# Reading a helical minibinder against an NTF2-like protein, mutation by mutation

The target is a nuclear transport factor 2 family protein from bacteria.

Target sequence: MSTEDVVNHHLALFGAGDVDATMEDYTDDSVLILPDATLTGLSTIRAAFTDFYEGLFKPGTYEFTMDRTEVSGDTGYILWHSTNLGADVKLGTDTFVIRDGKIVVQTFAALIEEK

Starting binder sequence: MKYEWELERLTAVLISYNPDPEAIEAAHEARKEYPEVMLELAEYYLENVRTEEEKKEFAEEAIKIIREFLKKQ

This is the structural model for those sequences.
């Protein structure tokens, strides 16, 4: 799968809120860098997505808009925004580093306005 | 739930410093069973905890508090 294919696959699975499928794109060496913490490996990354899919990004409860997608070699980059229950993500961004069809590094940052 | 982002920020810090499966399960269970306790912990974190050393100390103490509440079920 190309870098673009992996990023699009991740986005589709995120929208579906399917934790088991989401985790197929990660490995035990993967790193998820969040605003408050860095998570390494399948156990902690799975916990983070489980939390997102039960909370702010529960499927069917938010509207997501992609503002920009860029791919350069093994790196994918997205800018987006969303309207969620009780909050808006005014600007969200992720960067993905893809290796052997897997997300080996992902960053996430968001500017969130509570309603 | 109105404060989902604050709870998710709390959870990320908790599991980052307590990555064992039992601690992860405790954090997720407490979010469901004791959401008011989790919100108080999240608000404390956001108001008072700044440095990485403070995050580590906070996360270790918060997990102990969470486990104590879960034992009261």
């Amino acid at each position: 799968m190309s870098t673009e294919d992996v990023v699009n696959h991740h986005l589709a699975l995120f929208g579906a809120g399917d934790v088991d499928a989401t985790m197929e794109d990660y490995t035990d060496d993967s790193v998820l860098i969040l605003p408050d913490a860095t998570l390494t490996g399948l156990s902690t990354i799975r916990a983070a997505f489980t939390d997102f899919y039960e909370g702010l990004f529960k499927p069917g409860t938010y509207e997501f808009t992609m503002d920009r997608t860029e791919v350069s070699g093994d790196t994918g980059y997205i800018l987006w925004h969303s309207t969620n229950l009780g909050a808006d993500v005014k600007l969200g961004t992720d960067t993905f580093v893809i290796r052997d069809g897997k997300i080996v590094v992902q960053t996430f940052a968001a500017l969130i306005e509570e309603k | 739930m109105k404060y989902e982002w604050e709870l998710e920020r709390l959870t990320a810090v908790l599991i980052s410093y307590n990555p064992d499966p039992e601690a992860i399960e405790a954090a997720h269970e407490a979010r469901k069973e004791y959401p008011e306790v989790m919100l108080e912990l999240a608000e404390y974190y956001l108001e008072n905890v700044r440095t990485e050393e403070e995050k580590k100390e906070f996360a270790e103490e918060a997990i102990k508090i969470i486990r104590e509440f879960l034992k009261k079920q």

The structures and binding effects described here are all computed predictions; none has been measured.

## Ile24 to Asn, Lys32 to Tyr, Tyr45 to Lys

Does the binder tolerate Asn and Tyr on helix 2 together with Lys on helix 3?

Result: A large predicted loss, so the parent sequence stays as it is. In the parent, the binder's Ile24 rests against the target's Ser43 and Thr44, and its Tyr45 touches and hydrogen-bonds with the target's Asp36. Lys32 is only loosely near the target's Glu54. The model finds no reliable placement for the mutant. One likely factor is that polar Asn gives up Ile24's greasy surface, but the three mutations are not separated.

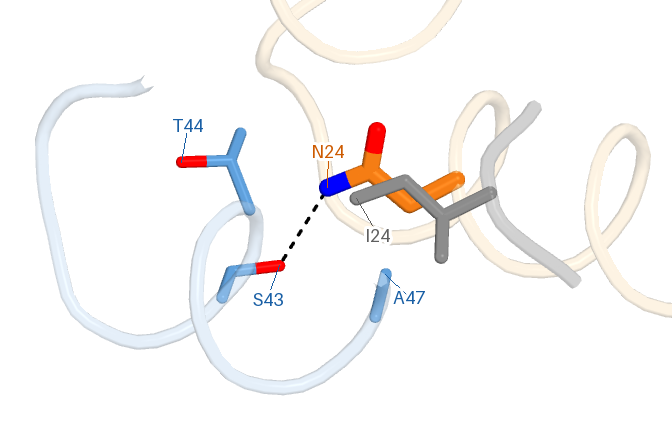
Ile24 to Asn, with the old side chain in gray, the new one in orange and the target's Ser43, Thr44 and Ala47 in blue. Here and below, any dashes link polar atoms that lie close in one sampled model; the text goes by what most predictions agree on, which may be fewer bonds.

## Lys2 to Arg, Glu4 to Gln, Ile15 to Leu

Three mild swaps near the start of the binder and along helix 1: do they matter?

Result: This mutant comes out far behind in the prediction and is dropped. The binder's Ile15 touches the target's Leu39, Thr44 and Ala47, while Leu15 keeps only Ala47. Gln4 holds on to the target's Gly55 but loses Leu56, and Arg2 makes only slight contact with Gly86 and Glu114. The lost contact around position 15 may contribute, since Leu has a different shape from Ile.

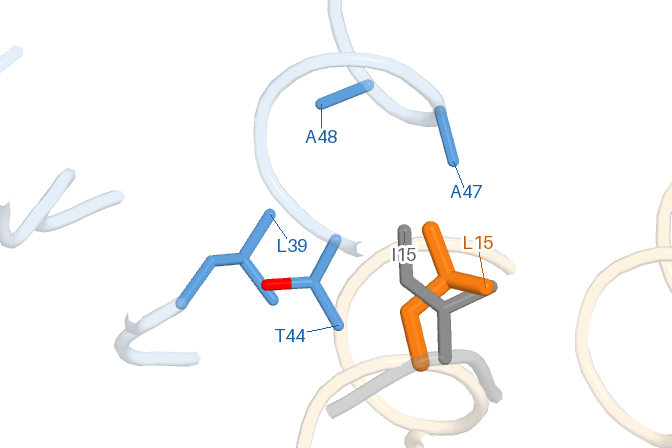
Ile15 to Leu, beside the target's Leu39, Thr44, Ala47 and Ala48.

## His28 to Leu

What if the His in the middle of helix 2 becomes a greasy Leu?

Result: The mutation is expected to hurt badly, and the parent sequence is kept. The binder's His28 lies against the target's Ala47 and Thr50, and with Leu28 the model loses its reliable placement. Those contacts don't explain why, because Leu could plausibly sit beside Ala47 too.

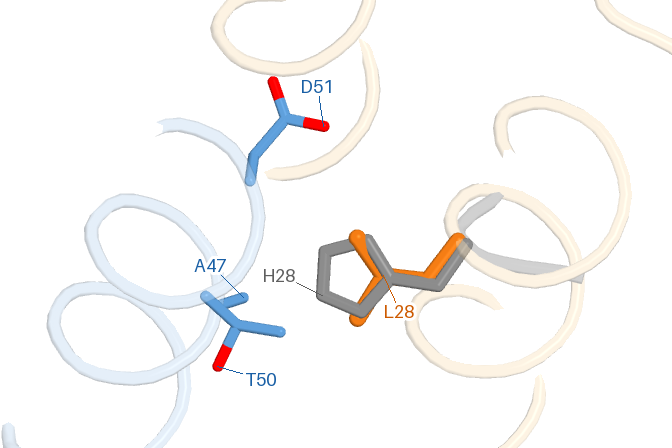
His28 to Leu, laid onto the earlier design's pose, near the target's Ala47, Thr50 and Asp51.

## Thr11 to Ala, Tyr45 to Glu, Lys55 to Asp

Can two new acids, on helices 3 and 4, replace a Tyr and a Lys while Thr11 is trimmed?

Result: A large loss is predicted, and nothing carries forward. In the parent, the binder's Tyr45 touches and hydrogen-bonds with the target's Asp36, Lys55 hydrogen-bonds to that residue's backbone, and Thr11 rests on Asp51. No dependable placement remains in the mutant. Bringing negative charges towards Asp36 probably causes repulsion, though Thr11 to Ala may also play a part.

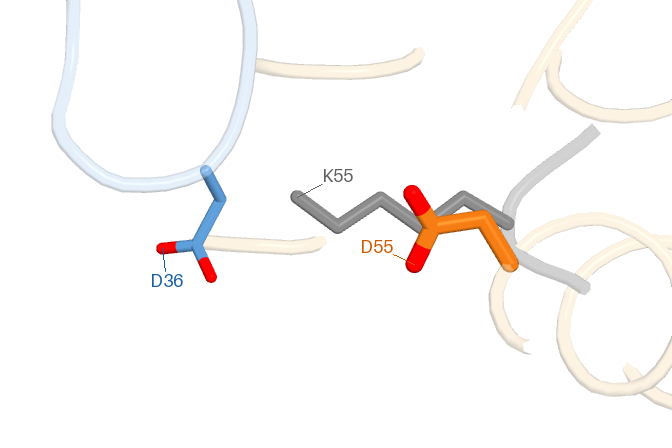
Lys55 to Asp, laid onto the earlier design's pose, with the target's Asp36.

## Glu6 to Tyr, Glu8 to Gln, Arg9 to Tyr

Would helix 1 do better with two Tyr residues and a neutral Gln in place of its charges?

Result: The prediction puts this mutant far behind its parent, which stays. The binder's Arg9 forms a salt bridge with the target's Asp36. Glu8 touches Phe52 and hydrogen-bonds to the backbone of Leu56, but lies close to the like-charged Asp51, as Glu6 does to Glu114. The mutant has no trustworthy placement. Tyr9 cannot supply the positive charge that pairs with Asp36, which is a plausible part of the loss.

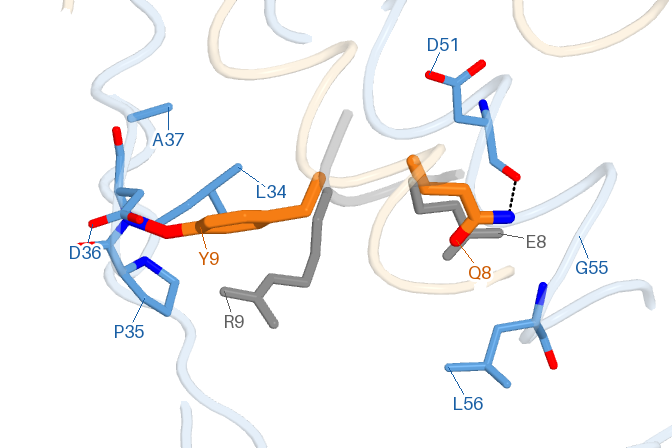
Arg9 to Tyr and Glu8 to Gln, among target residues including Leu34, Asp36, Asp51 and Leu56.

## Ala12 to Val, Ser16 to Tyr, Ile24 to His

Is there room for larger side chains at positions 12 and 16, with His at 24?

Result: Binding is expected to suffer heavily, so all three mutations are discarded. The binder's small Ala12 only grazes the target's Leu34, Ala37 and Leu39, Ser16 hydrogen-bonds to the backbone of Thr38, and Ile24 covers Ser43 and Thr44. The model cannot place the mutant with confidence. The bulk of Tyr16 may be hard to fit here, but its share is not isolated.

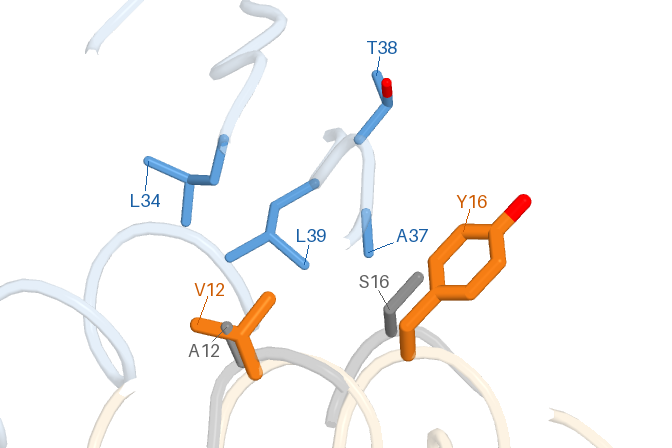
Ser16 to Tyr and Ala12 to Val, near the target's Leu34, Ala37, Thr38 and Leu39.

## Glu4 to Ser, Glu8 to Ser, His28 to Lys

Can two short Ser residues and a Lys take over from two Glu residues and a His?

Result: Another large predicted loss leaves the parent unchanged. Ser4 gains a hydrogen bond from its backbone to the target's Glu114, but gives up Gly55 and Leu56. Ser8 makes only faint contact with those two residues, and Lys28 trades Ala47 and Thr50 for a slight touch on Leu85. The binder's Trp5 also loses Pro35 and Phe108, and Thr11 loses Asp51. The small Ser side chains probably cover too little surface.

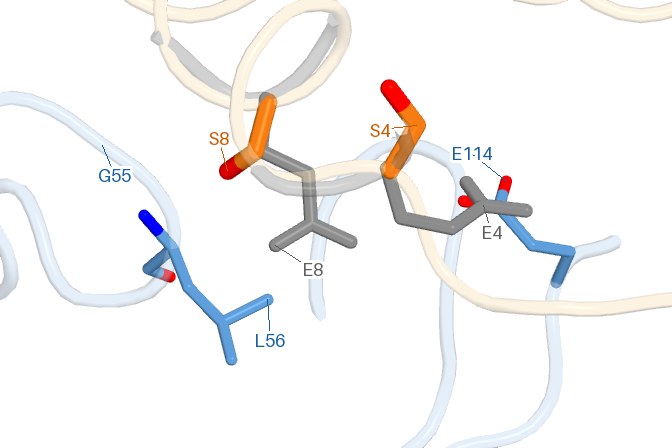
Glu8 to Ser and Glu4 to Ser, with the old binder laid onto the new pose, near the target's Gly55, Leu56 and Glu114.

## Glu6 to Asp

Does shortening an acid on helix 1 change anything?

Result: The prediction is about level, and the parent sequence is retained. The binder's Glu6 sits near the target's Glu114, an unfavorable pairing of like charges; the shorter Asp6 makes no steady contact. Elsewhere, Ser16 loses its hydrogen bond to the backbone of Thr38. Easing the repulsion may offset that loss.

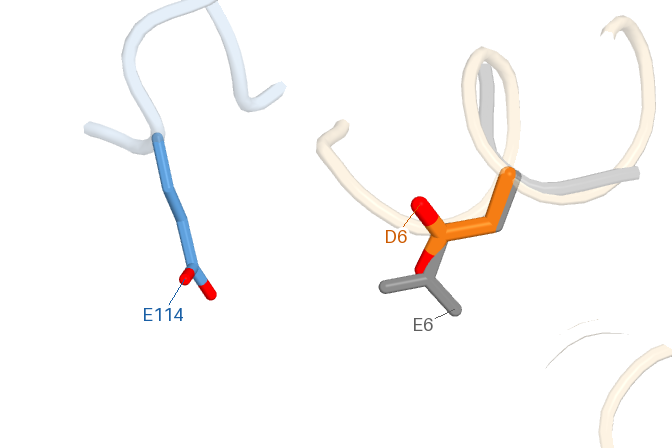
Glu6 to Asp, beside the target's Glu114.

## Glu4 to Ala, Glu6 to Asp, His28 to Leu

What happens when Asp6 and Leu28 return together, now with Ala4?

Result: A predicted gain, and all three mutations carry forward. Leu28 touches the target's Ala47 and Thr50, just as His28 did. Ala4 loses contact with Gly55 and Leu56, Asp6 remains near the like-charged Glu114, and the binder's Trp5 and Ser16 lose Pro35 and the Thr38 backbone. The contacts don't explain the gain. Since Leu28 alone was expected to hurt, its effect seems to depend on its companions.

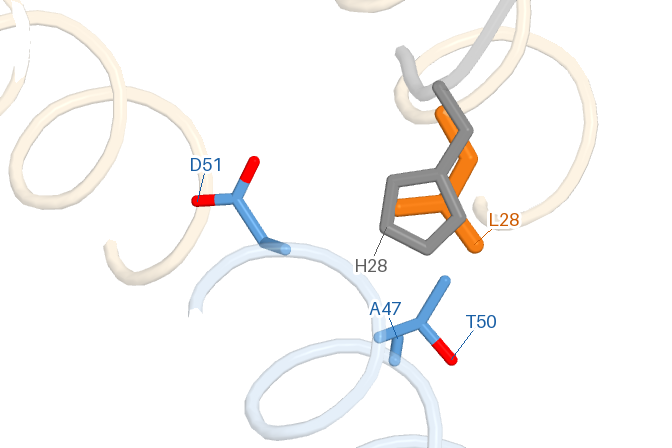
His28 to Leu, against the target's Ala47, Thr50 and Asp51.

## Lys2 to His, Arg9 to Asn, Tyr45 to Ala

With Ala4, Asp6 and Leu28 in the parent sequence, can the side chains around Asp36 be cut back?

Result: The mutant falls far behind in the prediction and goes no further. In the parent, the binder's Arg9 has its salt bridge with the target's Asp36, and Tyr45 both touches and hydrogen-bonds with it; Lys2 has slight contact with Glu114. The model loses a reliable placement. Neither Asn9 nor Ala45 carries a charge to pair with Asp36, a likely weakness.

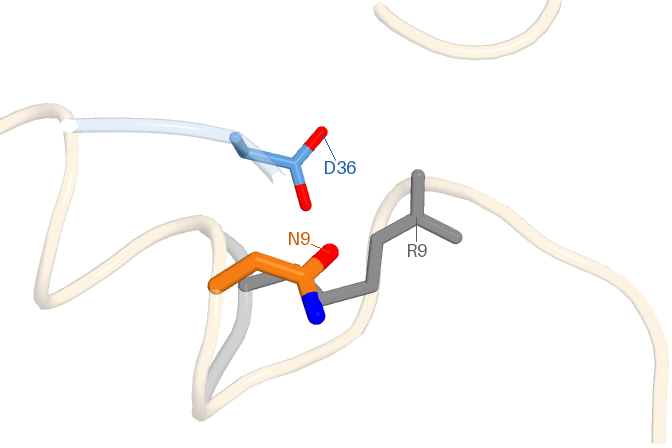
Arg9 to Asn, laid onto the earlier design's pose, with the target's Asp36.

## Tyr3 to Ile, Leu7 to Phe, Ile15 to Trp

Could bigger aromatic side chains on helix 1 help, alongside Ile at position 3?

Result: They are expected to hurt badly, and the parent remains. The binder's Ile15 touches the target's Leu39, Thr44 and Ala47, while Tyr3 and Leu7 only skim Glu114 and Asp51. No confident arrangement survives. Trp15 may simply be too large for its surroundings, but this mutant alone cannot tell that apart from the other changes.

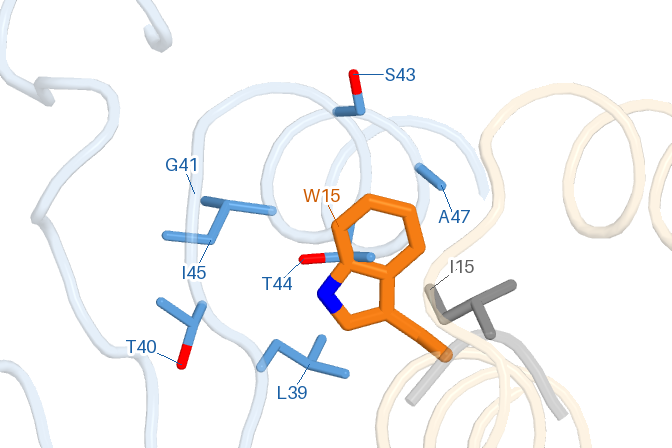
Ile15 to Trp, laid onto the earlier design's pose, near target residues including Leu39, Thr44 and Ala47.

## Leu7 to Phe

What does Phe7 do without the other two mutations?

Result: On its own it brings a large predicted loss, so Leu7 stays. The binder's Leu7 has only marginal contact with the target's Asp51, and the Phe7 mutant has no dependable placement. So little contact doesn't explain so large an effect. Still, this single mutation is enough to cause a loss.

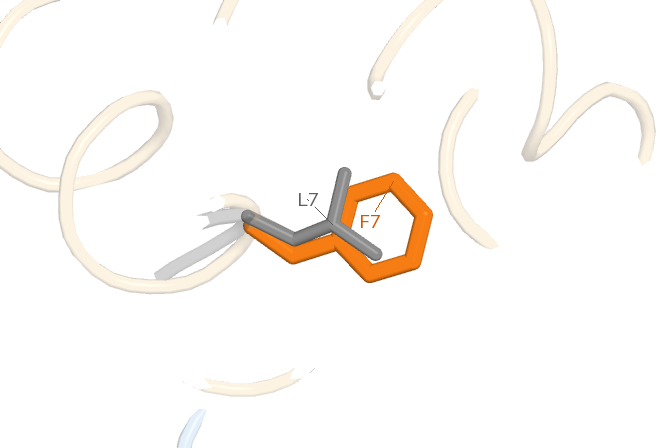
Leu7 to Phe, laid onto the earlier design's pose, with no target residue close enough to be drawn.

## Asp6 to His, Glu8 to Phe, Tyr45 to His

Can helix 1 exchange two acids for His and Phe while helix 3 takes a His?

Result: The mutant comes out ahead in the prediction, and all three mutations carry forward. His6 hydrogen-bonds with the target's Glu114, where Asp6 faced a like charge. Phe8 gives up Glu8's hydrogen bond to the Leu56 backbone but reaches Leu34, Ala48, Asp51 and Phe52. His45 still touches Asp36, without the hydrogen bond. Removing acids near Asp51 and Glu114 and adding greasy surface probably helps, though the shares are unseparated.

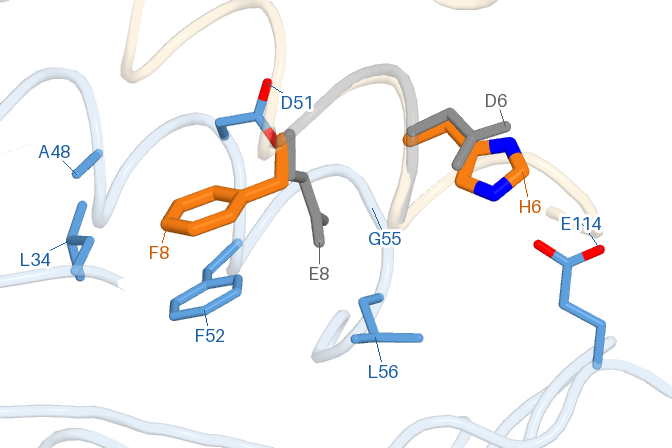
Glu8 to Phe and Asp6 to His, among target residues including Leu34, Asp51, Phe52 and Glu114.

## His45 to Tyr

With His6 and Phe8 kept, which aromatic suits position 45 better: His or the original Tyr?

Result: Returning to Tyr gives a further predicted gain, and Tyr45 joins the parent sequence. Both side chains touch the target's Asp36, but Tyr45 also regains the hydrogen bond with it. That extra polar contact is the likely reason.

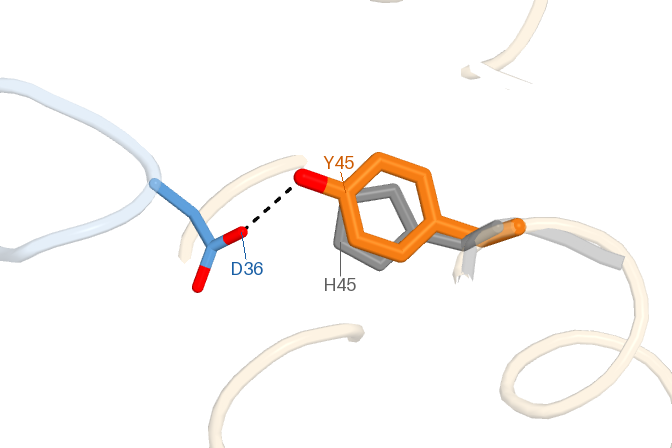
His45 to Tyr, beside the target's Asp36.

## Trp5 to Ile, Leu7 to Lys, Ile15 to Met

Can helix 1 do without its Trp, with Lys7 and Met15 beside the change?

Result: A heavy loss is predicted, and the parent stands. The binder's Trp5 covers the target's Leu56, Phe108 and Ile112, and Ile15 touches Leu39, Thr44 and Ala47. The mutant has no reliable placement. Ile5 is smaller than Trp and not aromatic, so it probably covers this greasy patch less well, but the other mutations may matter too.

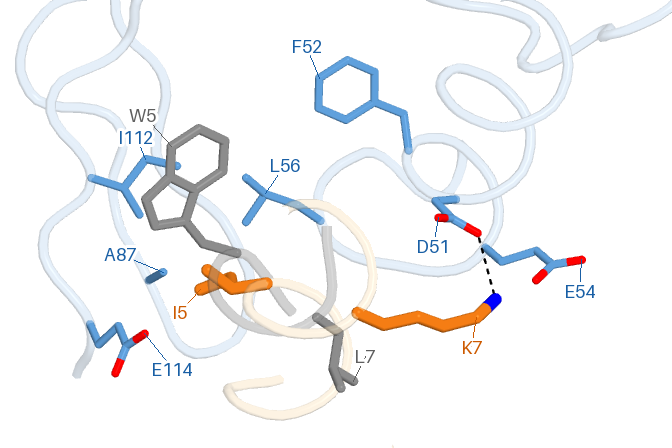
Trp5 to Ile and Leu7 to Lys, near target residues including Asp51, Leu56 and Ile112.

## Tyr3 to Pro, Ile24 to Leu, Leu28 to Met

Do close greasy relatives work on helix 2, with Pro in the loop before helix 1?

Result: The mutant is predicted to be far worse, and it is dropped. Leu24 keeps the target's Ser43 and Thr44 and adds Ala47, but Met28 loses Ala47 and keeps only Thr50. Pro3 loses Tyr3's slight contact with Glu114, and the binder's Arg31 no longer rests on Asp51. These modest shifts don't fully explain the size of the loss.

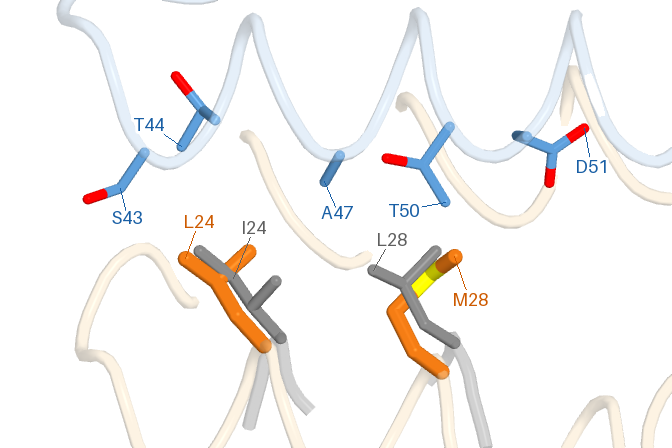
Ile24 to Leu and Leu28 to Met, against the target's Ser43, Thr44, Ala47, Thr50 and Asp51.

## Ala4 to Leu

Does a larger greasy side chain at position 4 improve on Ala?

Result: No real change is predicted, so Ala4 stays. Both side chains touch the target's Gly55 and Leu56. The extra size reaches no new residue, which fits the level outcome.

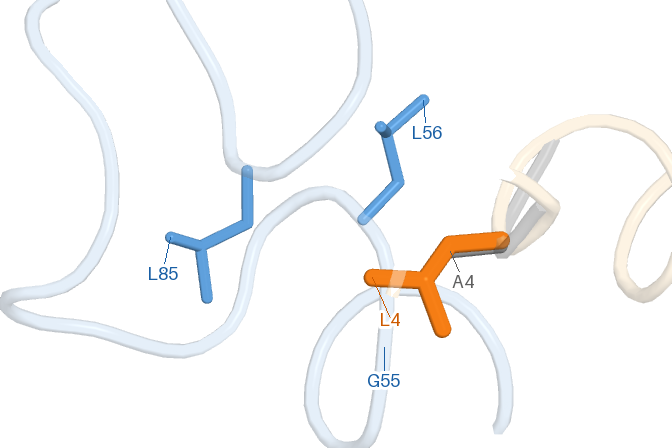
Ala4 to Leu, near the target's Gly55, Leu56 and Leu85.

## The overall best

The best design is the parent sequence with Tyr45 restored. It differs from the start by Ala4, His6, Phe8 and Leu28, and is predicted to bind far better.

Final binder sequence: MKYAWHLFRLTAVLISYNPDPEAIEAALEARKEYPEVMLELAEYYLENVRTEEEKKEFAEEAIKIIREFLKKQ

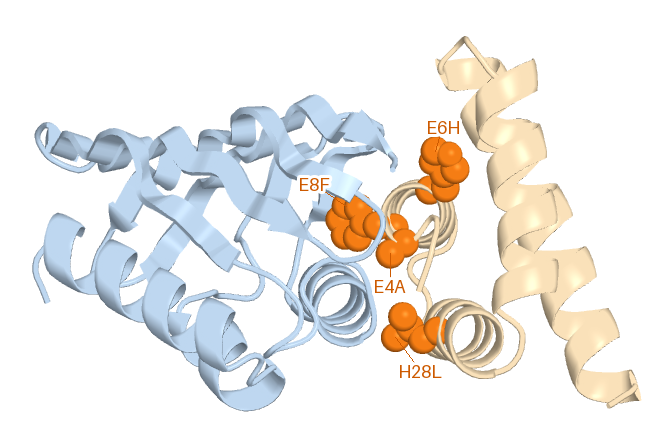
The whole final complex, with the target in pale blue, the binder in pale orange and the side chains that differ from the start as orange spheres.

## What this target wants from a binder

The predictions favor greasy side chains on helix 1 where the target is greasy: Trp5 over Leu56, Phe108 and Ile112, Phe8 by Leu34, Ala48 and Phe52, and Ile15 by Leu39 and Ala47. Every replacement tried at 5 or 15 came with a large loss, always in company. On helix 2, Ile24 looks worth keeping on similar evidence, while Leu28 helped only alongside other mutations.

The target's acids call for a different chemistry. Arg9 and Tyr45 suit Asp36, and Tyr45 has the clearest support, having beaten His45 in a direct swap. Lys55 also serves Asp36, through its backbone. Arg31 pairs with Asp51 but was never varied. His6 appears to suit Glu114 better than an acid does.

The predictions advise against new acids near Asp36 and against Phe at position 7, which was harmful by itself. Position 4 is more forgiving, with Ala and Leu level. Size and greasiness alone are poor guides: what matters is which target residue the side chain meets.